# Reading the interface of a minibinder for a MipA/OmpV family protein

The starting design is a 71-residue minibinder that lays two helices across the β-strands of its target, a MipA/OmpV family protein from Psychromonadaceae.

Target sequence: MNMKHLLVLALASSLPATAMAAGDTEIGAGVQMRSTAYRNYDDSARAIPIIKFDTEWFYAGGGEIGFKALDKGPHRIGIFLSASEEEWDGSDNDQAEFDGFEDKDQAYHLGASYRFKAKWGVVKAQYFTDISDEHEGNGATLSYAYPWMINDKLFIVPSVRVKYMDEDYANYYYGISNRDAATSAAVSAYDTGSATNFSVGVMAGYEVMEHWKLYAGVTYTSLDDDLEESPLLDDDNETSGLLGVAYKF

Starting binder: MTIPDDSLEKALDAISELMEVAEDEARRYADSPELSPEESALARVGSSYAIRNFGEALVFFADLFDAMSSR

The predicted pose of the binder on its target:
């Protein structure tokens, strides 16, 4: 059982019956679709769980689960677990020169977050590190979202984010190691250094009937030049989408 | 290094179009006969805040990205 199956199982097992009975808990499933900037690489669609709860001590949502170290007024400090957005799977690769490359699996991150909630929107800053022995690096994000409750059934959340990846993190997914370069006469090692990416997106939710919500979202990411110049890539942006359904307890 | 301007513009244009659709739906809701005059007024103001605040954040984060990027 790999780390992402363990994470999904842990999230599912952390939904006790009492939390379900106590209020704003959501459980569902969706399909995440991705079109990456990787050269000759298949688009993906994967099933994901949709899990949302916010209890006195713990929260889940937005692809993370965490402990509320502080939750006071507009301020929240959390310690969280999440999975990396990045992976490179050789079975999705159609570039012959890369056939000998090792898979770069999705990493699992442990981090700290600060969220500030105001009338004009929500700002969140995060810092995190790899605990899964994949990239062994660190990252940070700064994001803004505006949760717009259009009516009692429909909400739309436009957002922007800047993501920093240190050299170990960025190079693992977007560089070419000496080991991988050695498997191909046509490819040289490439070191990305650290990288900063920019994302803009929107998520919408609609309560189609009592207790049932539909979710749809799209995110565009503009990549750092140092990433897009890697031989591993042939584009300077990535897109992702989500379609899902959840039951609200 | 610099991000290509057309990629960022395409992303911002797509999001702007989605926000315009959202604004139209919010306007239809604000005109709903079920709302009190006070509720209707609040709904109309909400879309202006959503567009303005998101637009300001977009500019700030784009500038931050340019400053932090190796571009």

Residues numbered above 100 here belong to the target, and the rest to the binder. Helix 1 runs from the target's F198 and Y220, past V200 and V202, to W148. Helix 2 returns alongside it, placing F54, F61 and F65 on a largely hydrophobic surface.

Every structure is computed, and every outcome is a prediction from a modeled interface score, not a measurement. Each mutant is compared with the reference, the best design so far.

## 1. F54Y

The binder's F54 lies against the target's P158, S159, V160 and V200. What happens when its ring gains a hydroxyl?

The calculation strongly disfavors the swap, and F54 stays. The mutant cannot be placed reliably on the target, perhaps because the hydroxyl would be buried without a hydrogen-bond partner.

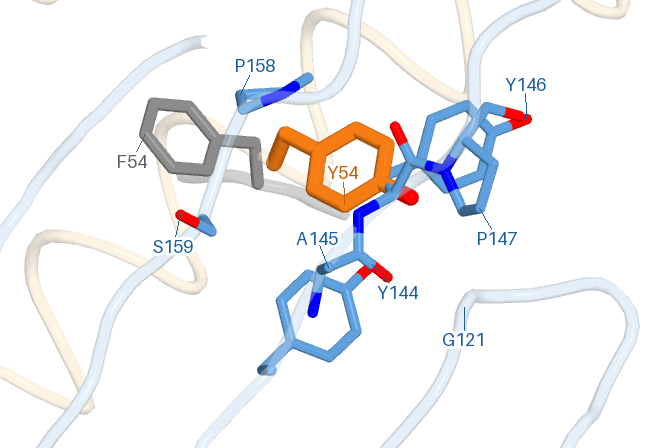
F54Y laid onto the reference pose, with the old side chain gray, the new one orange and target residues, including Y144, P158 and S159, blue. In every panel, a dashed line is a polar contact in that particular model; the text counts only contacts that most of the models share.

## 2. V45E

V45, on helix 2, has no lasting contact with the target. Does a glutamate here matter?

V45E is predicted to be beneficial and enters the reference. E45 finds no consistent partner in this model either, while M68 gains Y164 and F54 loses V200. These contacts do not clearly explain the gain.

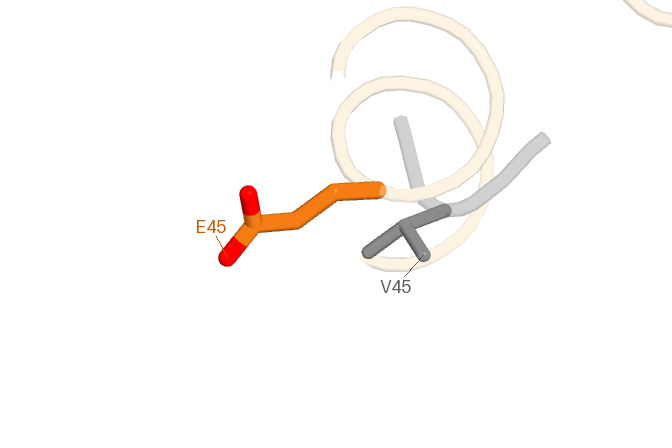
V45E, with no target residue near enough to be drawn.

## 3. A57W

A57, on helix 2, rests on the target's Y144. How does tryptophan fare beside that aromatic ring?

This mutant is far inferior by the score, so alanine remains. No dependable binding arrangement emerges. The helix probably passes too close to the target here to fit an indole.

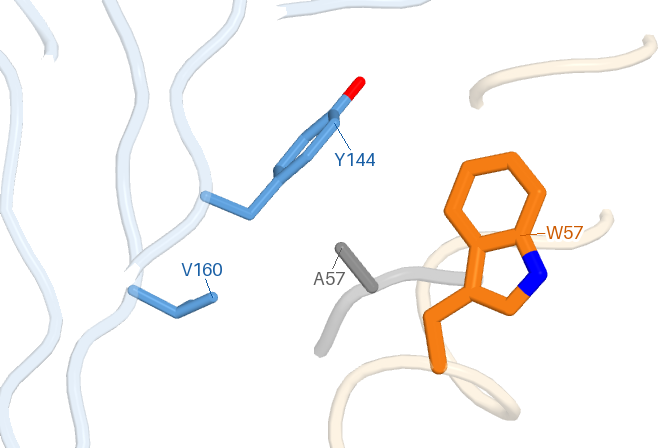
A57W laid onto the reference pose, beside the target's Y144 and V160.

## 4. N53Y

In the reference, N53 on helix 2 hydrogen-bonds to the backbone of W120, in a target loop. What does tyrosine do in its place?

It is predicted to weaken binding greatly and is dropped. The model gives no trustworthy placement, which suggests that the bulky ring is hard to accommodate beside this loop.

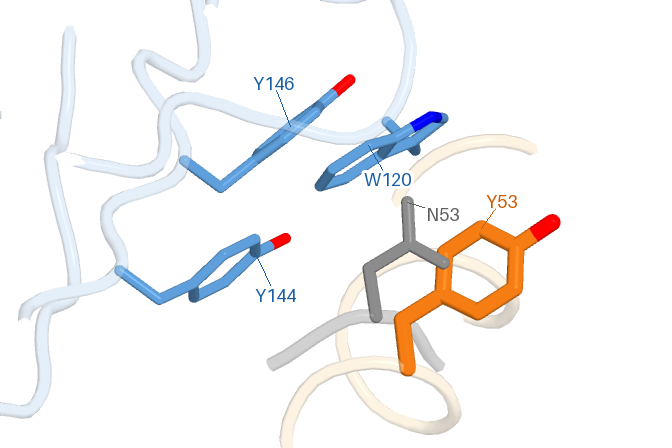
N53Y laid onto the reference pose, near the target's W120, Y144 and Y146.

## 5. A22I

A22, on helix 1, touches the target's W148. What follows from giving it the larger hydrophobic side chain of isoleucine?

A22I is heavily disfavored by the calculation, leaving the reference as it is. The binder's position becomes uncertain. A branched side chain plausibly crowds W148 and keeps the helix from seating.

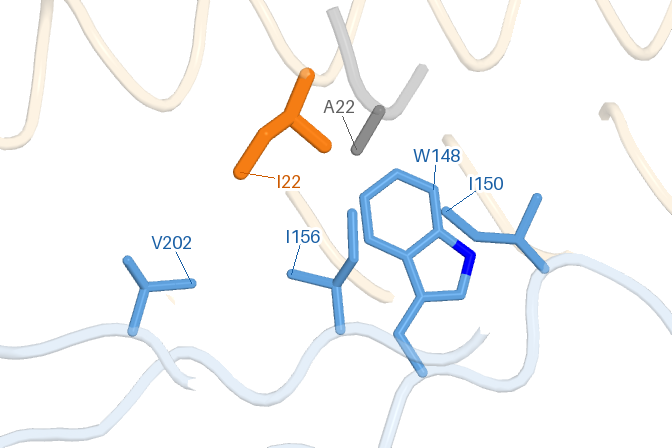
A22I with the target's W148, I150, I156 and V202.

## 6. M19L

One turn away, M19 contacts the target's W148 and P158. How does leucine, similar in size but different in shape, compare?

Leucine is superior by the score and is carried forward. It keeps both partners, while S47 meets W148, F54 meets Y144, and D5 comes near the like-charged D236. Being less flexible than methionine, leucine may fill the same space at a smaller entropic cost.

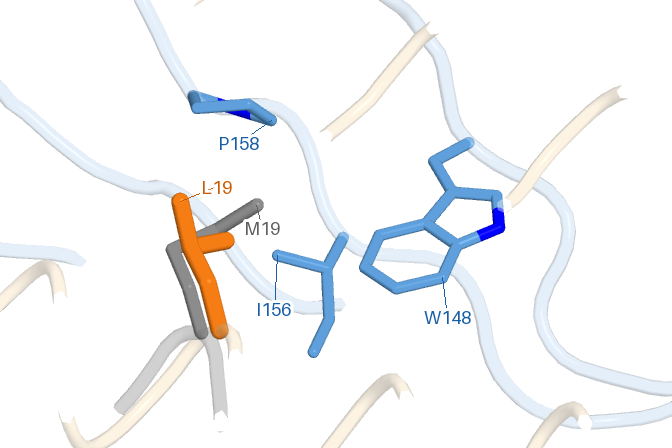
M19L with the target's W148, I156 and P158.

## 7. D5R

D5, in the binder's opening loop, sits close to the target's D236. What does reversing its charge do?

D5R is predicted to strengthen binding, and this mutant becomes the reference. R5 forms salt bridges with D225 and E228, lies against D236, and hydrogen-bonds to S222 and the backbones of L223 and D236. S7 also gains a hydrogen bond to N237. The likely reason is that attraction replaces repulsion at an acidic patch.

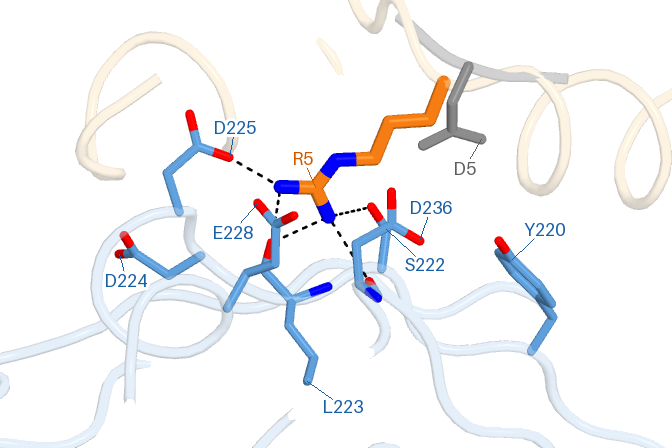
D5R among target residues including S222, D225, E228 and D236.

## 8. S70Y

In the binder's tail, S70 touches and hydrogen-bonds to the target's D226, while its backbone bonds to D224. Tyrosine also carries a hydroxyl, so how does it fare?

The calculation disfavors it, and serine is kept. Y70 only brushes D225. Its hydroxyl probably sits too far from the backbone to reproduce serine's close polar contacts.

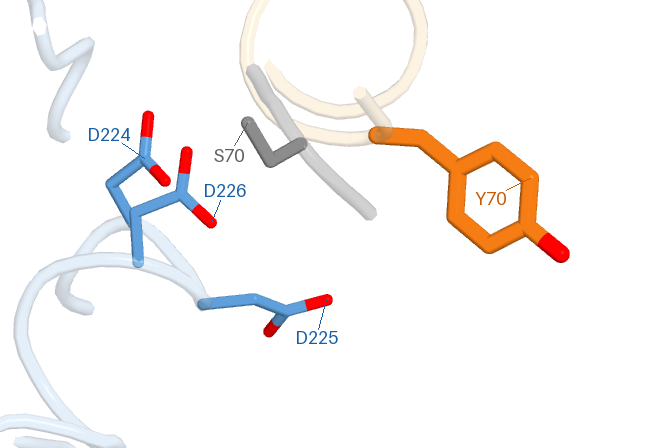
S70Y with the target's D224, D225 and D226.

## 9. A22S

A22 still rests on the target's W148. What if the replacement is small and polar?

Serine is predicted to be deleterious, so A22 stays. S22 still touches W148, but a hydroxyl presumably suits that hydrophobic spot less well. Together with A22I, this points to a need for both small size and nonpolar character.

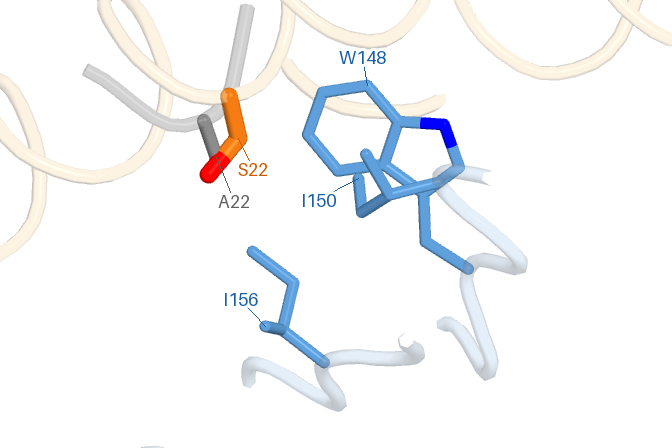
A22S with the target's W148, I150 and I156.

## 10. A50E

A50, on helix 2, nestles against the target's Y146 and W148. How does glutamate do here?

It is far inferior by the score and is set aside. The mutant settles into no convincing complex. Added bulk and the cost of burying a charge against two aromatic rings could both contribute.

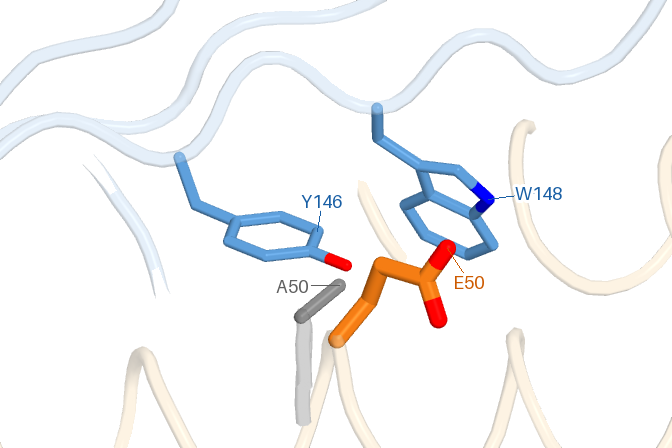
A50E with the target's Y146 and W148.

## 11. I15L

I15, on helix 1, covers the target's V200 and V202. Does moving its branch point, as leucine does, change anything?

The swap is predicted to be neutral, and the reference keeps I15. L15 only grazes the two valines, while A62 picks up F198. Small packing changes may offset one another.

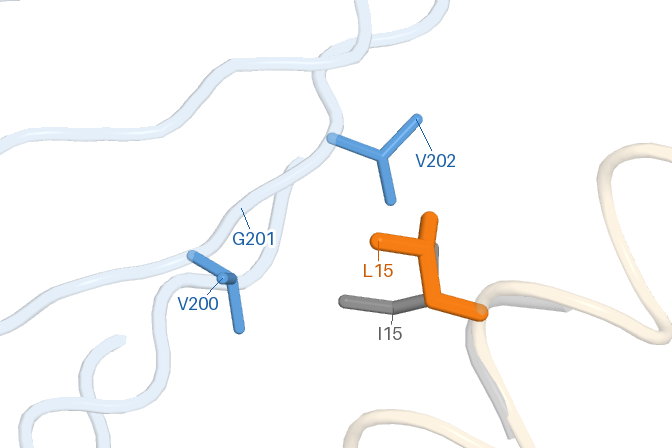
I15L with the target's V200, G201 and V202.

## 12. N53S

In the present reference, N53 makes only glancing contact with the target's W120 and Y144. What comes of shortening it to serine?

The two designs are about level by the score, so N53 remains. S53 sits against W120. Given the tyrosine result, this position seems to accept either small polar residue but not a large ring.

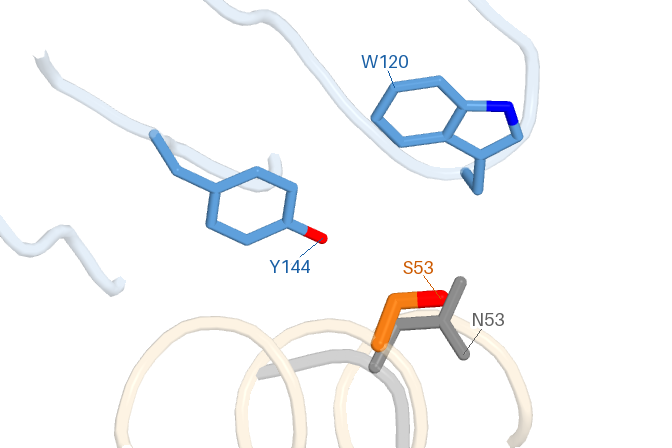
N53S with the target's W120 and Y144.

## 13. A50I

Return to A50, against the target's Y146 and W148. What does a larger but uncharged side chain bring?

Isoleucine is predicted to weaken binding and is not kept. It retains both aromatic partners and adds P158. Elsewhere Y29 gains D152, but S47 loses W148. The extra bulk may shift the helix, so a longer list of neighbors need not mean a better fit.

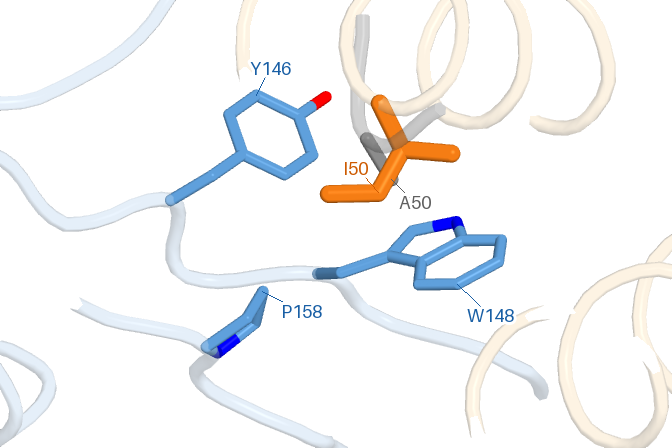
A50I with the target's Y146, W148 and P158.

## 14. F65M

Near the end of helix 2, F65 lies across the target's T196, N197, F198 and S222. How does flexible methionine compare with the ring?

F65M is strongly disfavored by the calculation, and phenylalanine stays. M65 keeps these partners except S222, while F54 loses V160 and S70 loses its backbone bond to D224. A broad, rigid ring may help hold this end of the binder in place.

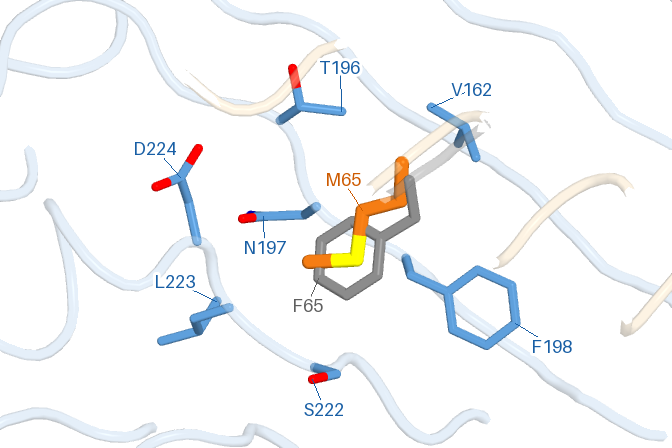
F65M among target residues including T196, N197, F198 and S222.

## 15. L19V

L19 contacts the target's W148 and P158. What happens with valine, one carbon smaller?

The swap is predicted to be highly deleterious, so leucine is retained. V19 scarcely reaches W148 and loses P158. Far away, R5 loses its bonds to S222, L223 and D225. Valine apparently lacks the reach of leucine or methionine, and the helix may shift in response.

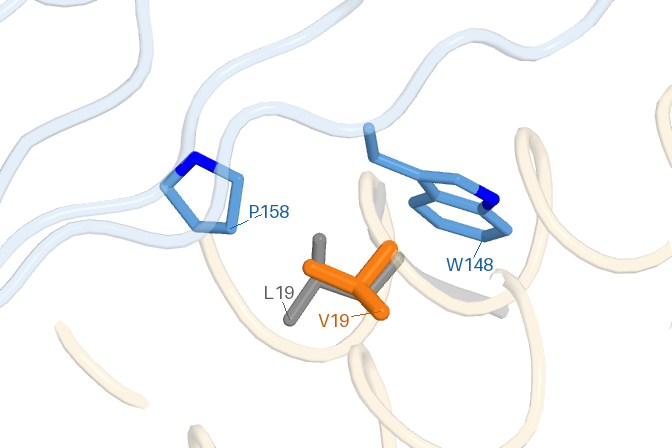
L19V with the target's W148 and P158.

## 16. G46M

G46, on helix 2, hydrogen-bonds through its backbone to the target's Y146. What does adding a methionine side chain do?

The calculation shows no real preference, and glycine stays. M46 preserves the bond and reaches W148 and M149, while F54 loses V160. There appears to be room here, but filling it brings no net predicted gain.

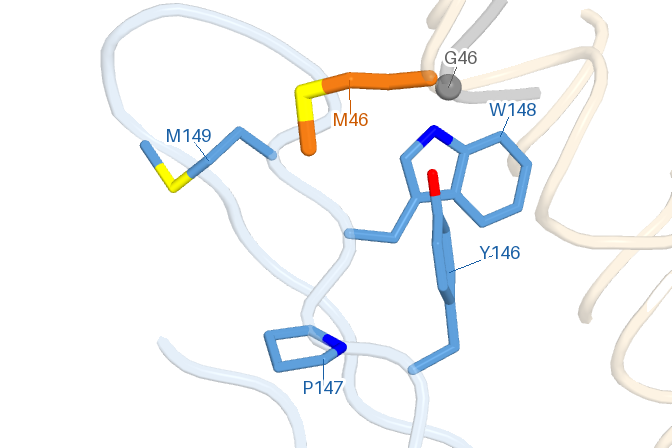
G46M with the target's Y146, P147, W148 and M149.

## 17. F65Y

F65 still spans the target's T196, N197, F198 and S222. What if the ring stays and gains a hydroxyl?

F65Y is predicted to be neutral, leaving the reference unchanged. Y65 keeps the packing and adds hydrogen bonds to S222 and the backbones of S222 and L223. These may just repay the cost of stripping water from the hydroxyl.

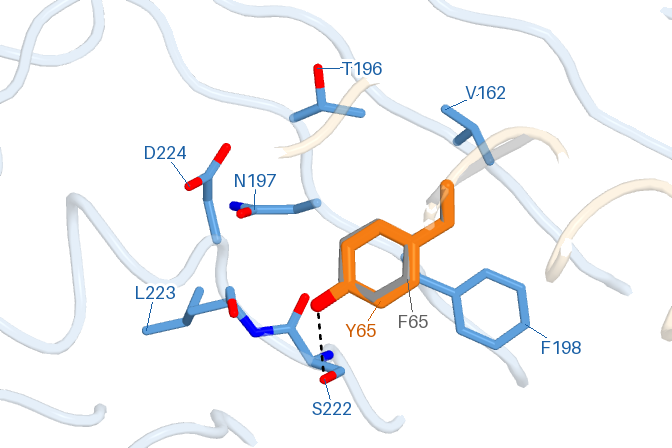
F65Y among target residues including T196, F198, S222 and L223.

## The best design and what this target wants

The best design of the series carries D5R+M19L+V45E and is far superior to the start by the score. Its interface is modeled with confidence and includes a salt bridge from E45 to the target's K119, a possible reason for that swap's predicted benefit.

Final binder: MTIPRDSLEKALDAISELLEVAEDEARRYADSPELSPEESALAREGSSYAIRNFGEALVFFADLFDAMSSR

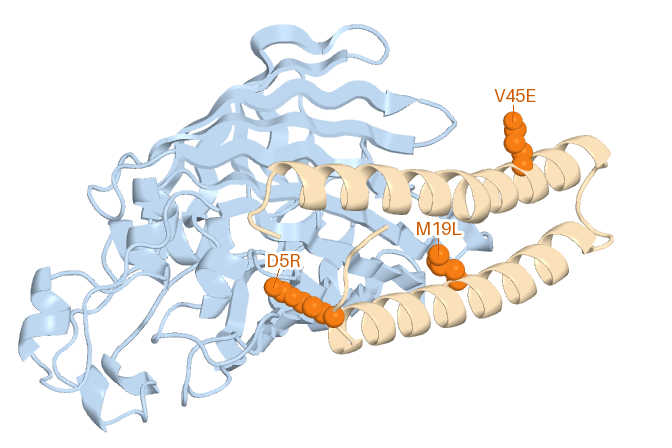
The whole final complex, with the target pale blue, the binder pale orange and the side chains of R5, L19 and E45 as orange spheres.

The predictions favor a close-fitting hydrophobic center. Binder position 19 does best with leucine against W148 and P158, position 54 prefers phenylalanine to tyrosine, and position 65 takes either ring over methionine. Position 15 accepts isoleucine or leucine. L8, L58 and F61 also line the interface, though no mutant tests them.

Where the helices pass the target's Y144, Y146 and W148, the predictions favor alanine at binder positions 22, 50 and 57. Position 53 suits a small polar residue, while position 46 has room for methionine.

At the edges they favor complementary polar groups: arginine at 5 for the acidic patch of D225, E228 and D236, glutamate at 45 near K119, and serine at 70 beside D224 and D226. They argue against bulk at the close-packed positions, charges or hydroxyls buried without partners, and trimming the side chains at 19 and 65.